The target is the type I restriction endonuclease HsdR second RecA-like helicase domain-containing protein from Gammaproteobacteria.

Target sequence: MENSQQTINTKAEIMLEHFIPSVVNAKKLHGKAKGMVITQNIETAIRYYQAITRLLEAQGKPFKAVVAFSGDKTVDGIEYTEAGINGFPETKTRDKFNTDEYRLLIVPNKYLTGFDQPKLAAMYVDKKLQGVMAV

Starting minibinder sequence: MLIMPAGAGGNIEETRKEAEEWLKDLPKDLRERAKEKLKDAKSVKEFRKAAIEFVEELFKEEQ

This is the structural model for those sequences.
């Protein structure tokens, strides 16, 4: 329920409403700062990628996001891979995330330890928070 | 959803200042846990590693 597509769309908006003013427009780390979105599982990461990309396109595509996960995942009857989503081989994901073109990395929590980005400024964690009332 | 600071400043002092602002919106007990995890970092690199470890801990809890 908490990870329904409508809830994901709303959370993606909140993530960008923080990231763009507080990190990108504030020129953190000399305008090079990155963010990560950490999700519970692969399906959710794909849904965040879709939501975030749609929102960025609506804003004139000021930067891009990349997603990282292994294997194939079917979402709404469509099969996805990391390379198919990003448009380049999985071996290039880290290098692309290091460029100015890509500012957000979307990753299931199981893959978080594989990404230590020196310019990371913010993490947006999609997890049910203990003791938090719904907002 | 949690917004977790990882190292927005060019130095540890600015990073801690930014973190204080971002963490205030967390529930009190989660905010205090994050502060405890981050309190001994002496560099931006140490702060970032501690922040990542905190997030990993959250996912290891069955929630």
């Amino acid at each position: 329920m908490e990870n329904s597509q409508q809830t994901i769309n709303t959370k993606a908006e909140i993530m960008l409403e923080h990231f763009i003013p507080s990190v990108v427009n504030a020129k953190k780390l000399h305008g090079k700062a990155k963010g990560m979105v950490i999700t519970q599982n692969i399906e959710t990461a794909i849904r965040y990628y879709q939501a975030i990309t749609r929102l960025l396109e609506a804003q004139g595509k000021p930067f891009k996001a990349v997603v990282a996960f292994s294997g194939d995942k079917t979402v709404d009857g469509i099969e996805y891979t990391e390379a198919g989503i990003n448009g380049f081989p999985e071996t290039k994901t880290r290098d692309k995330f290091n460029t100015d073109e890509y500012r957000l990395l979307i990753v299931p929590n199981k893959y978080l330890t594989g990404f230590d980005q020196p310019k990371l400024a913010a993490m947006y964690v999609d997890k049910k928070l203990q003791g938090v009332m719904a907002v | 959803m949690l917004i977790m600071p990882a190292g927005a400043g060019g130095n540890i002092e600015e990073t801690r200042k930014e973190a204080e602002e971002w963490l205030k919106d967390l529930p009190k007990d989660l905010r205090e846990r994050a502060k405890e995890k981050l309190k001994d970092a002496k560099s931006v690199k140490e702060f970032r590693k501690a922040a990542i470890e905190f997030v990993e801990e959250l996912f290891k809890e069955e929630q």

All structures and binding outcomes here are computed predictions, and none has been measured.

## Positions 7 and 63

What happens when the starting binder takes G7Y and Q63K? It is predicted to bind far worse. Loop residue Y7 reaches the target's K28 and L29, which glycine hardly approaches, but the binder's A8 loses K28, and K63 gives up glutamine's packing on target Q130. The ring may crowd the loop, though either mutation could be responsible. The starting design remains the current lead.

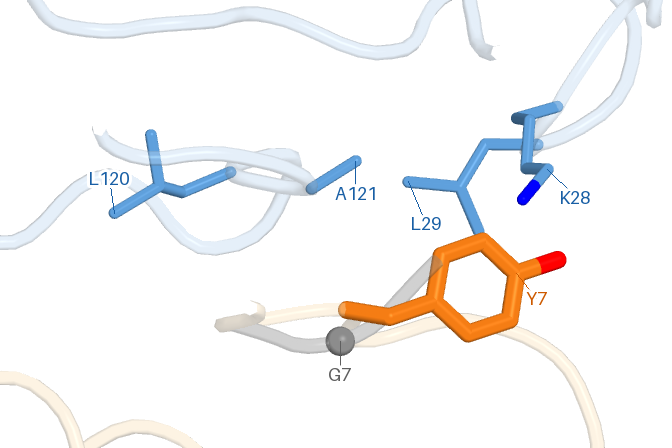
G7Y near target K28, L29, L120 and A121, with the old side chain gray, the new one orange and target residues blue. Only one of the repeated predictions is pictured each time, with dashes for its possible hydrogen bonds; the description keeps to bonds found in a majority of the models.

## Position 8

And A8P, in the same loop? Predicted binding is improved. Proline only grazes target K28, where alanine packs, but the neighboring G7 gains backbone hydrogen bonds with target L120 and A121. Proline restricts the backbone, so it may hold the loop in a shape suited to that pairing. This candidate becomes the current lead.

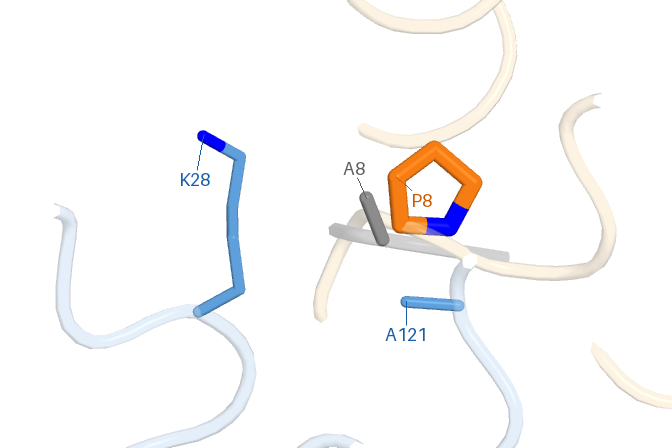
A8P with target K28 and A121.

## Position 10

How does G10W fare? It comes out behind in the prediction. Tryptophan packs against target L29 and H30, where glycine offers almost nothing, but the binder's G7 loses its backbone hydrogen bonds. Accommodating the ring probably pulls the loop out of place.

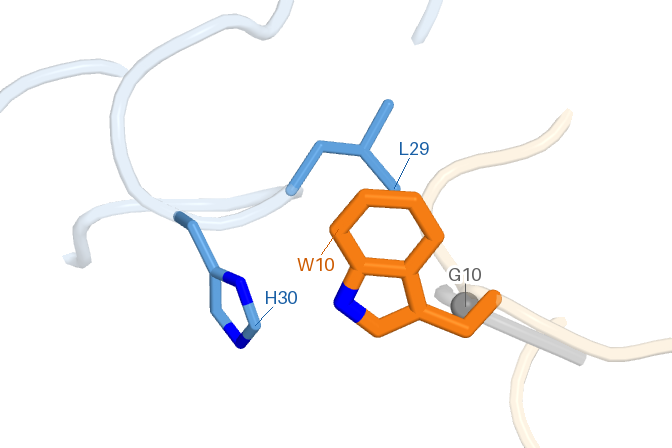
G10W with target L29 and H30.

## Positions 5 and 59

What do P5K and F59Q do together? The calculation strongly disfavors them, and the binder's placement is too uncertain to read contacts from. In the current lead, P5 in the binder's strand hardly meets the target, while F59 in its third helix lies against target I38, T39, Q40, N109, V125 and K127. Losing that ring is a plausible cause, but P5K may contribute.

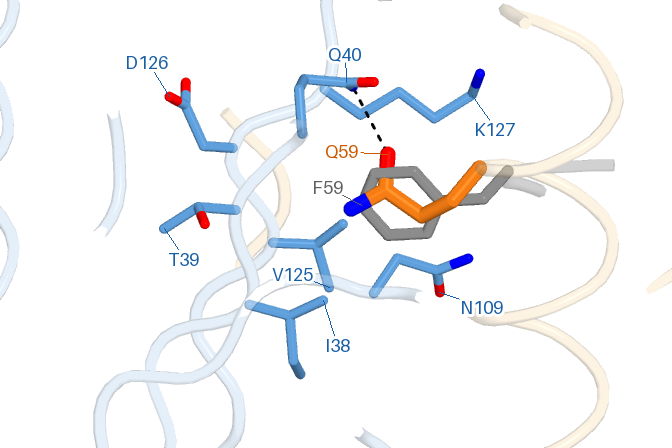
F59Q with target I38, T39, Q40, N109, V125, D126 and K127.

## Positions 5 and 9

What about P5V with G9Y? This candidate is predicted to bind much worse. Valine, like proline, only brushes the target. Y9 gains packing on target K28, but the binder's A6 and G7 lose their contacts with target L120. Either removing proline or replacing a flexible glycine could disturb this stretch of backbone.

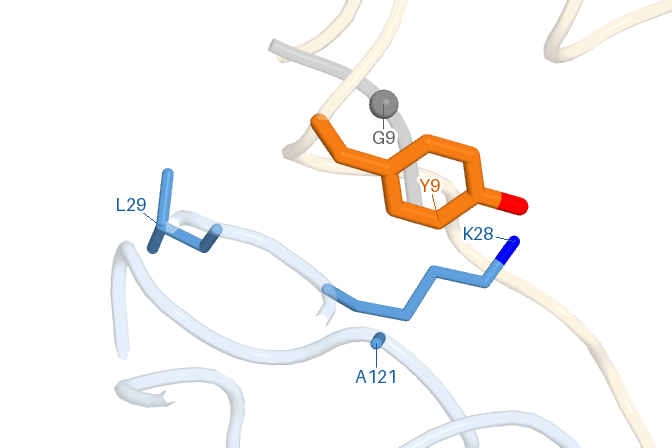
G9Y with target K28, L29 and A121.

## Positions 10 and 56

Where do G10D and E56L leave the design? It comes out ahead in the prediction. D10 forms a hydrogen bond to target H30 that glycine lacks. In the third helix, L56 trades glutamate's contact with target T113 for packing on N109 and L112, and leucine suits a leucine neighbor. Either mutation could supply the gain, and both enter the current lead.

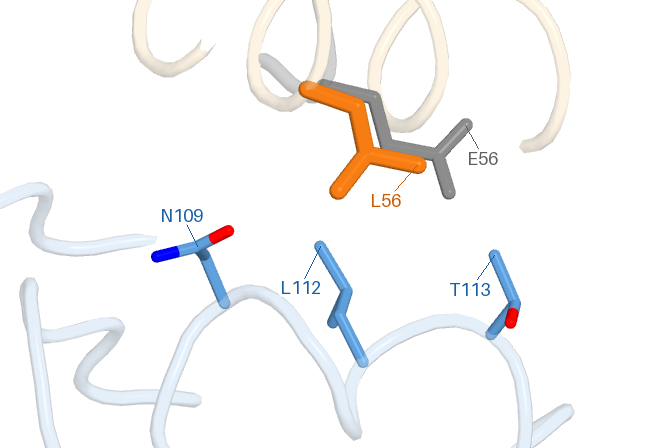
E56L with target N109, L112 and T113.

## Positions 6 and 10

Suppose the loop now takes A6M and D10V? Predicted binding is sharply reduced. M6 keeps alanine's backbone hydrogen bond with target A121 and extends its packing from L120 through M123. Valine, however, cannot replace aspartate's hydrogen bond to H30 and makes no lasting contact. That loss, crowding by methionine, or both may explain the drop.

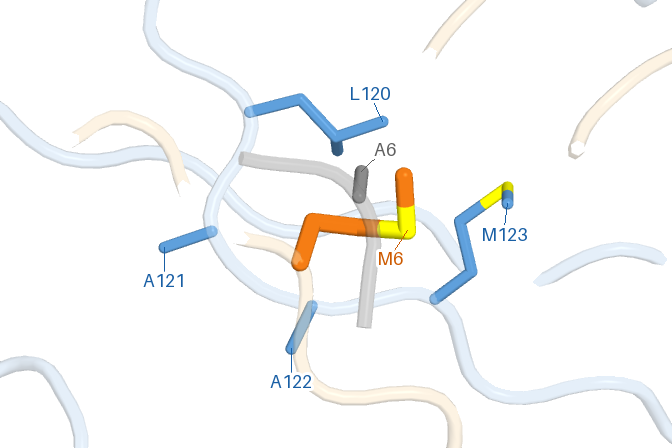
A6M with target L120, A121, A122 and M123.

## Positions 1 and 58

What comes of two phenylalanines, M1F and L58F? The pair is predicted to impair binding. At the binder's tip, F1 retains methionine's contacts with target K11, I14 and M15 and adds D126. In the third helix, F58 packs on target V125 and K127, where leucine only skims K127. Meanwhile the binder's L2 loses its packing on V125 and L129, so the rings may gain contacts at its expense.

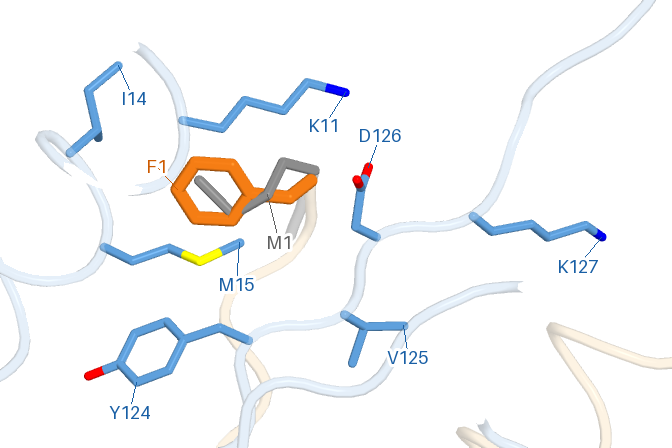
M1F with target K11, I14, M15, Y124, V125, D126 and K127.

## Position 48

How does the third helix respond to R48S? The candidate falls far behind in the prediction. Arginine forms a salt bridge with target D116, hydrogen bonds to the backbone of Q117 and P118, and packs along that loop. Serine merely grazes L120. This lone mutation suggests that the site needs arginine's reach and positive charge.

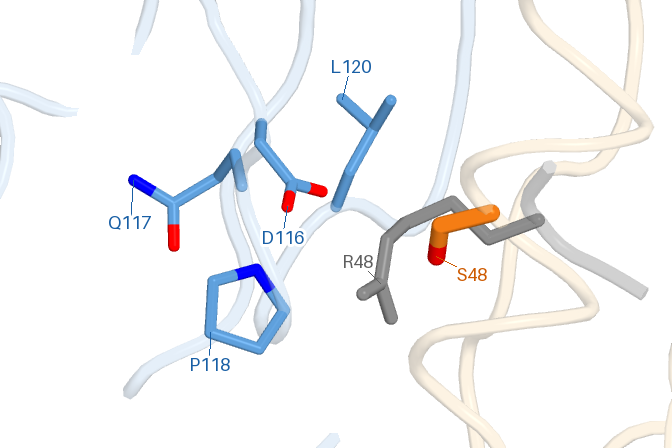
R48S with target D116, Q117, P118 and L120.

## Positions 2 and 8

What follows from L2A and P8D? The binder is predicted to bind far worse. A2 keeps the strand's backbone hydrogen bond with target V125 but loses leucine's packing on V125 and L129. D8, like proline, makes little contact, yet the binder's G7 and D10 lose hydrogen bonds to target L120 and H30. Lost hydrophobic packing and a looser loop are both plausible causes.

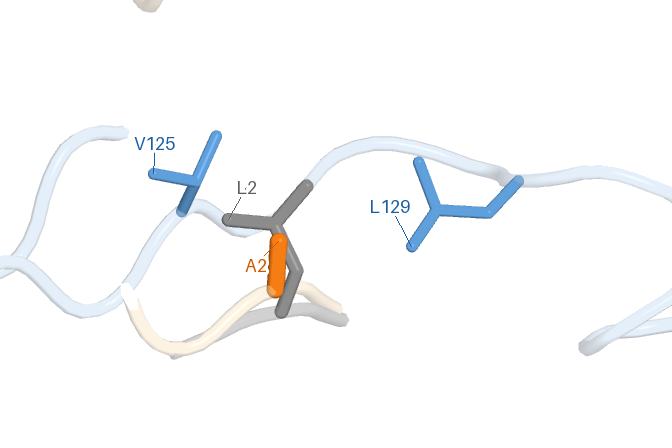
L2A with target V125 and L129.

## Positions 18 and 62

And if two glutamates change, through E18I and E62N? The calculation favors this candidate. In the first helix, I18 gives up the salt bridge with target K28 but still packs against it, as a lysine's long hydrocarbon stem allows. Near the binder's end, N62 packs on target K127 and hydrogen bonds to it, where glutamate has no stable contact. Their separate contributions are unknown, and both join the current lead.

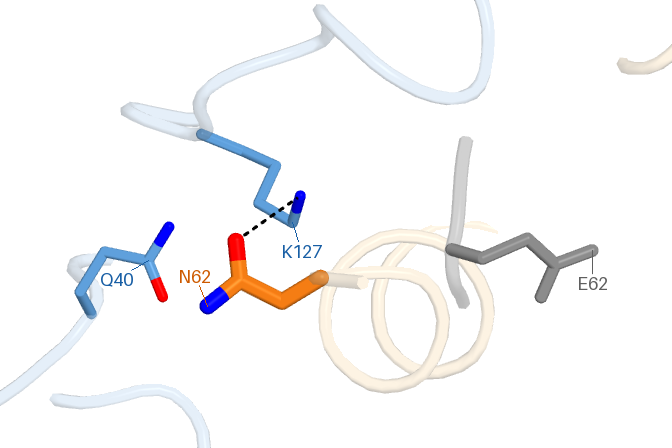
E62N with target Q40 and K127, the old binder overlaid on the new pose.

## Positions 6 and 61

How do A6V and E61Q compare with the current lead? Predicted binding is reduced. V6 adds target A122 and M123 to alanine's contacts, while the binder's M1 loses target K11. In the third helix, neither E61 nor Q61 engages the target steadily. As with methionine, extra bulk at position 6 may fit poorly, though neither replacement is tested alone.

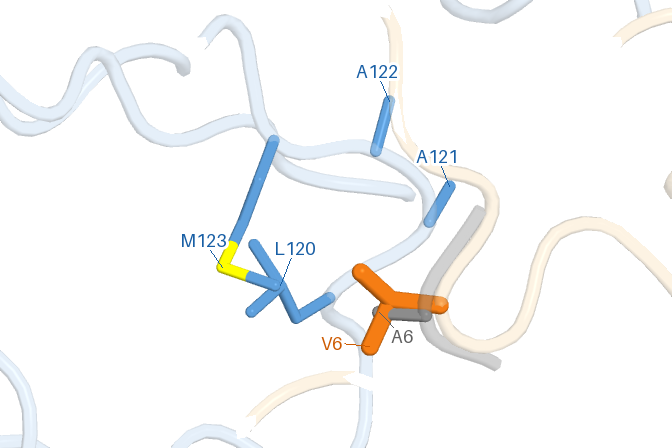
A6V with target L120, A121, A122 and M123.

## Positions 33 and 59

What is the effect of R33K with F59L? The calculation disfavors it. Position 33, in the second helix, has no lasting target contact with either residue. L59 keeps target N109 and K127 but loses phenylalanine's packing on I38, T39, Q40 and V125. Leucine is probably too small to cover this patch.

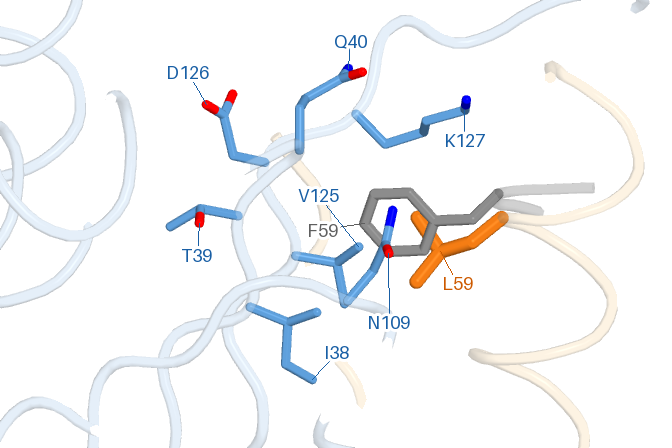
F59L with target I38, T39, Q40, N109, V125, D126 and K127.

## Position 61

What does E61I do by itself? Predicted binding is essentially unchanged, and the current lead stays. Neither side chain holds a target contact, so this position appears tolerant. That points tentatively to A6V as the cause of the drop seen with E61Q.

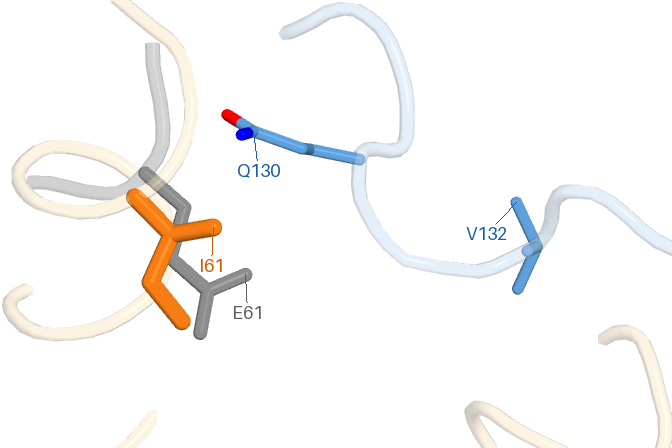
E61I with target Q130 and V132.

## Positions 4 and 59

What if F59L is paired with M4Y? This candidate is predicted to bind worse. In the strand, Y4 preserves methionine's packing and backbone hydrogen bond with target M123. L59 retains only N109 from phenylalanine's broad patch. Both candidates with F59L lose ground, which implicates the missing ring without isolating it.

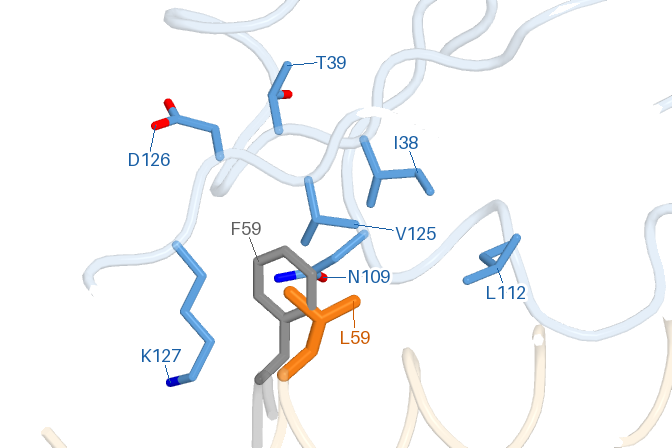
F59L with target I38, T39, N109, L112, V125, D126 and K127.

## Positions 3 and 52

How does the interface take I3W and I52Y? They are predicted to impair binding greatly. The strand's W3 keeps isoleucine's contacts with target H18 and Y124 and adds I14. In the third helix, Y52 keeps L112, trades M123 for L120 and hydrogen bonds to the backbone of target F115. The contacts do not clearly explain so large a drop, though either ring may be too bulky.

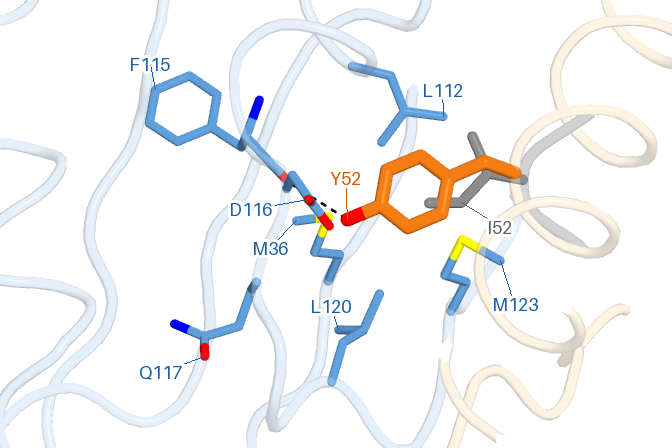
I52Y with target M36, L112, F115, D116, Q117, L120 and M123.

## Position 55

What happens with V55F, in the third helix? Predicted binding is greatly reduced. Valine nestles among target I38, L112, M123 and V125, whereas phenylalanine retains only M123 and V125. The binder's distant M1, P8 and D10 also lose contacts, suggesting that the ring overfills the site and shifts the whole binder.

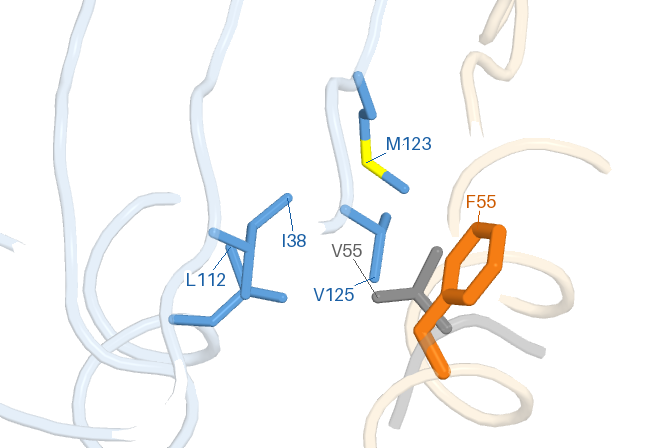
V55F with target I38, L112, M123 and V125.

## What the predictions favor

The best design overall carries A8P, G10D, E18I, E56L and E62N. It is predicted to bind far better than the start, with a confidently modelled interface.

Final sequence: MLIMPAGPGDNIEETRKIAEEWLKDLPKDLRERAKEKLKDAKSVKEFRKAAIEFVLELFKENQ

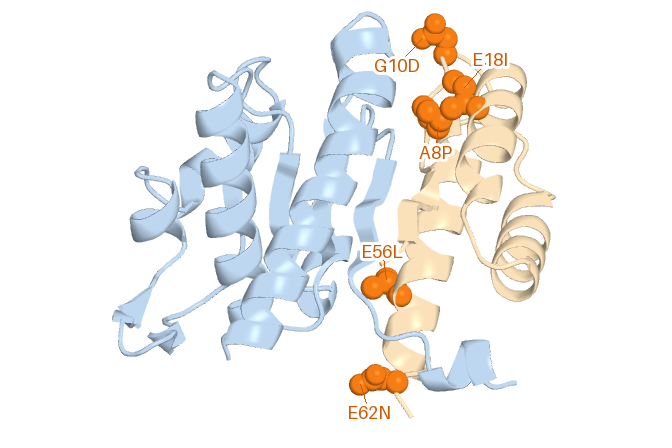
The whole final complex, with the target pale blue, the binder pale orange and side chains that differ from the start as orange spheres.

The predictions favor a binder strand paired with the target's, with L2 and M4 hydrogen bonding to the backbone of target V125 and M123, and hydrophobic side chains at binder positions 1 to 4. The following loop does best with small A6, glycines at 7 and 9, and proline at 8, which appears to support backbone bonding to target L120. The binder's W22, never varied, packs against target H18, S22, V23 and A122.

In the third helix, the calculation favors long, positive R48 opposite target D116, compact hydrophobic I52 and V55 against L112 and M123, and aromatic F59 across the patch around I38 and V125. Around the edges, it favors D10 toward target H30 paired with L56 on L112, and I18 on K28 paired with N62 on K127.

The predictions argue against shortening R48 or enlarging V55 to a ring and, less directly, against shrinking L2 or F59 or adding bulk to the loop. Larger side chains repeatedly gain contacts while predicted binding falls, so a good fit that preserves the backbone pairing appears to matter more than extra contact.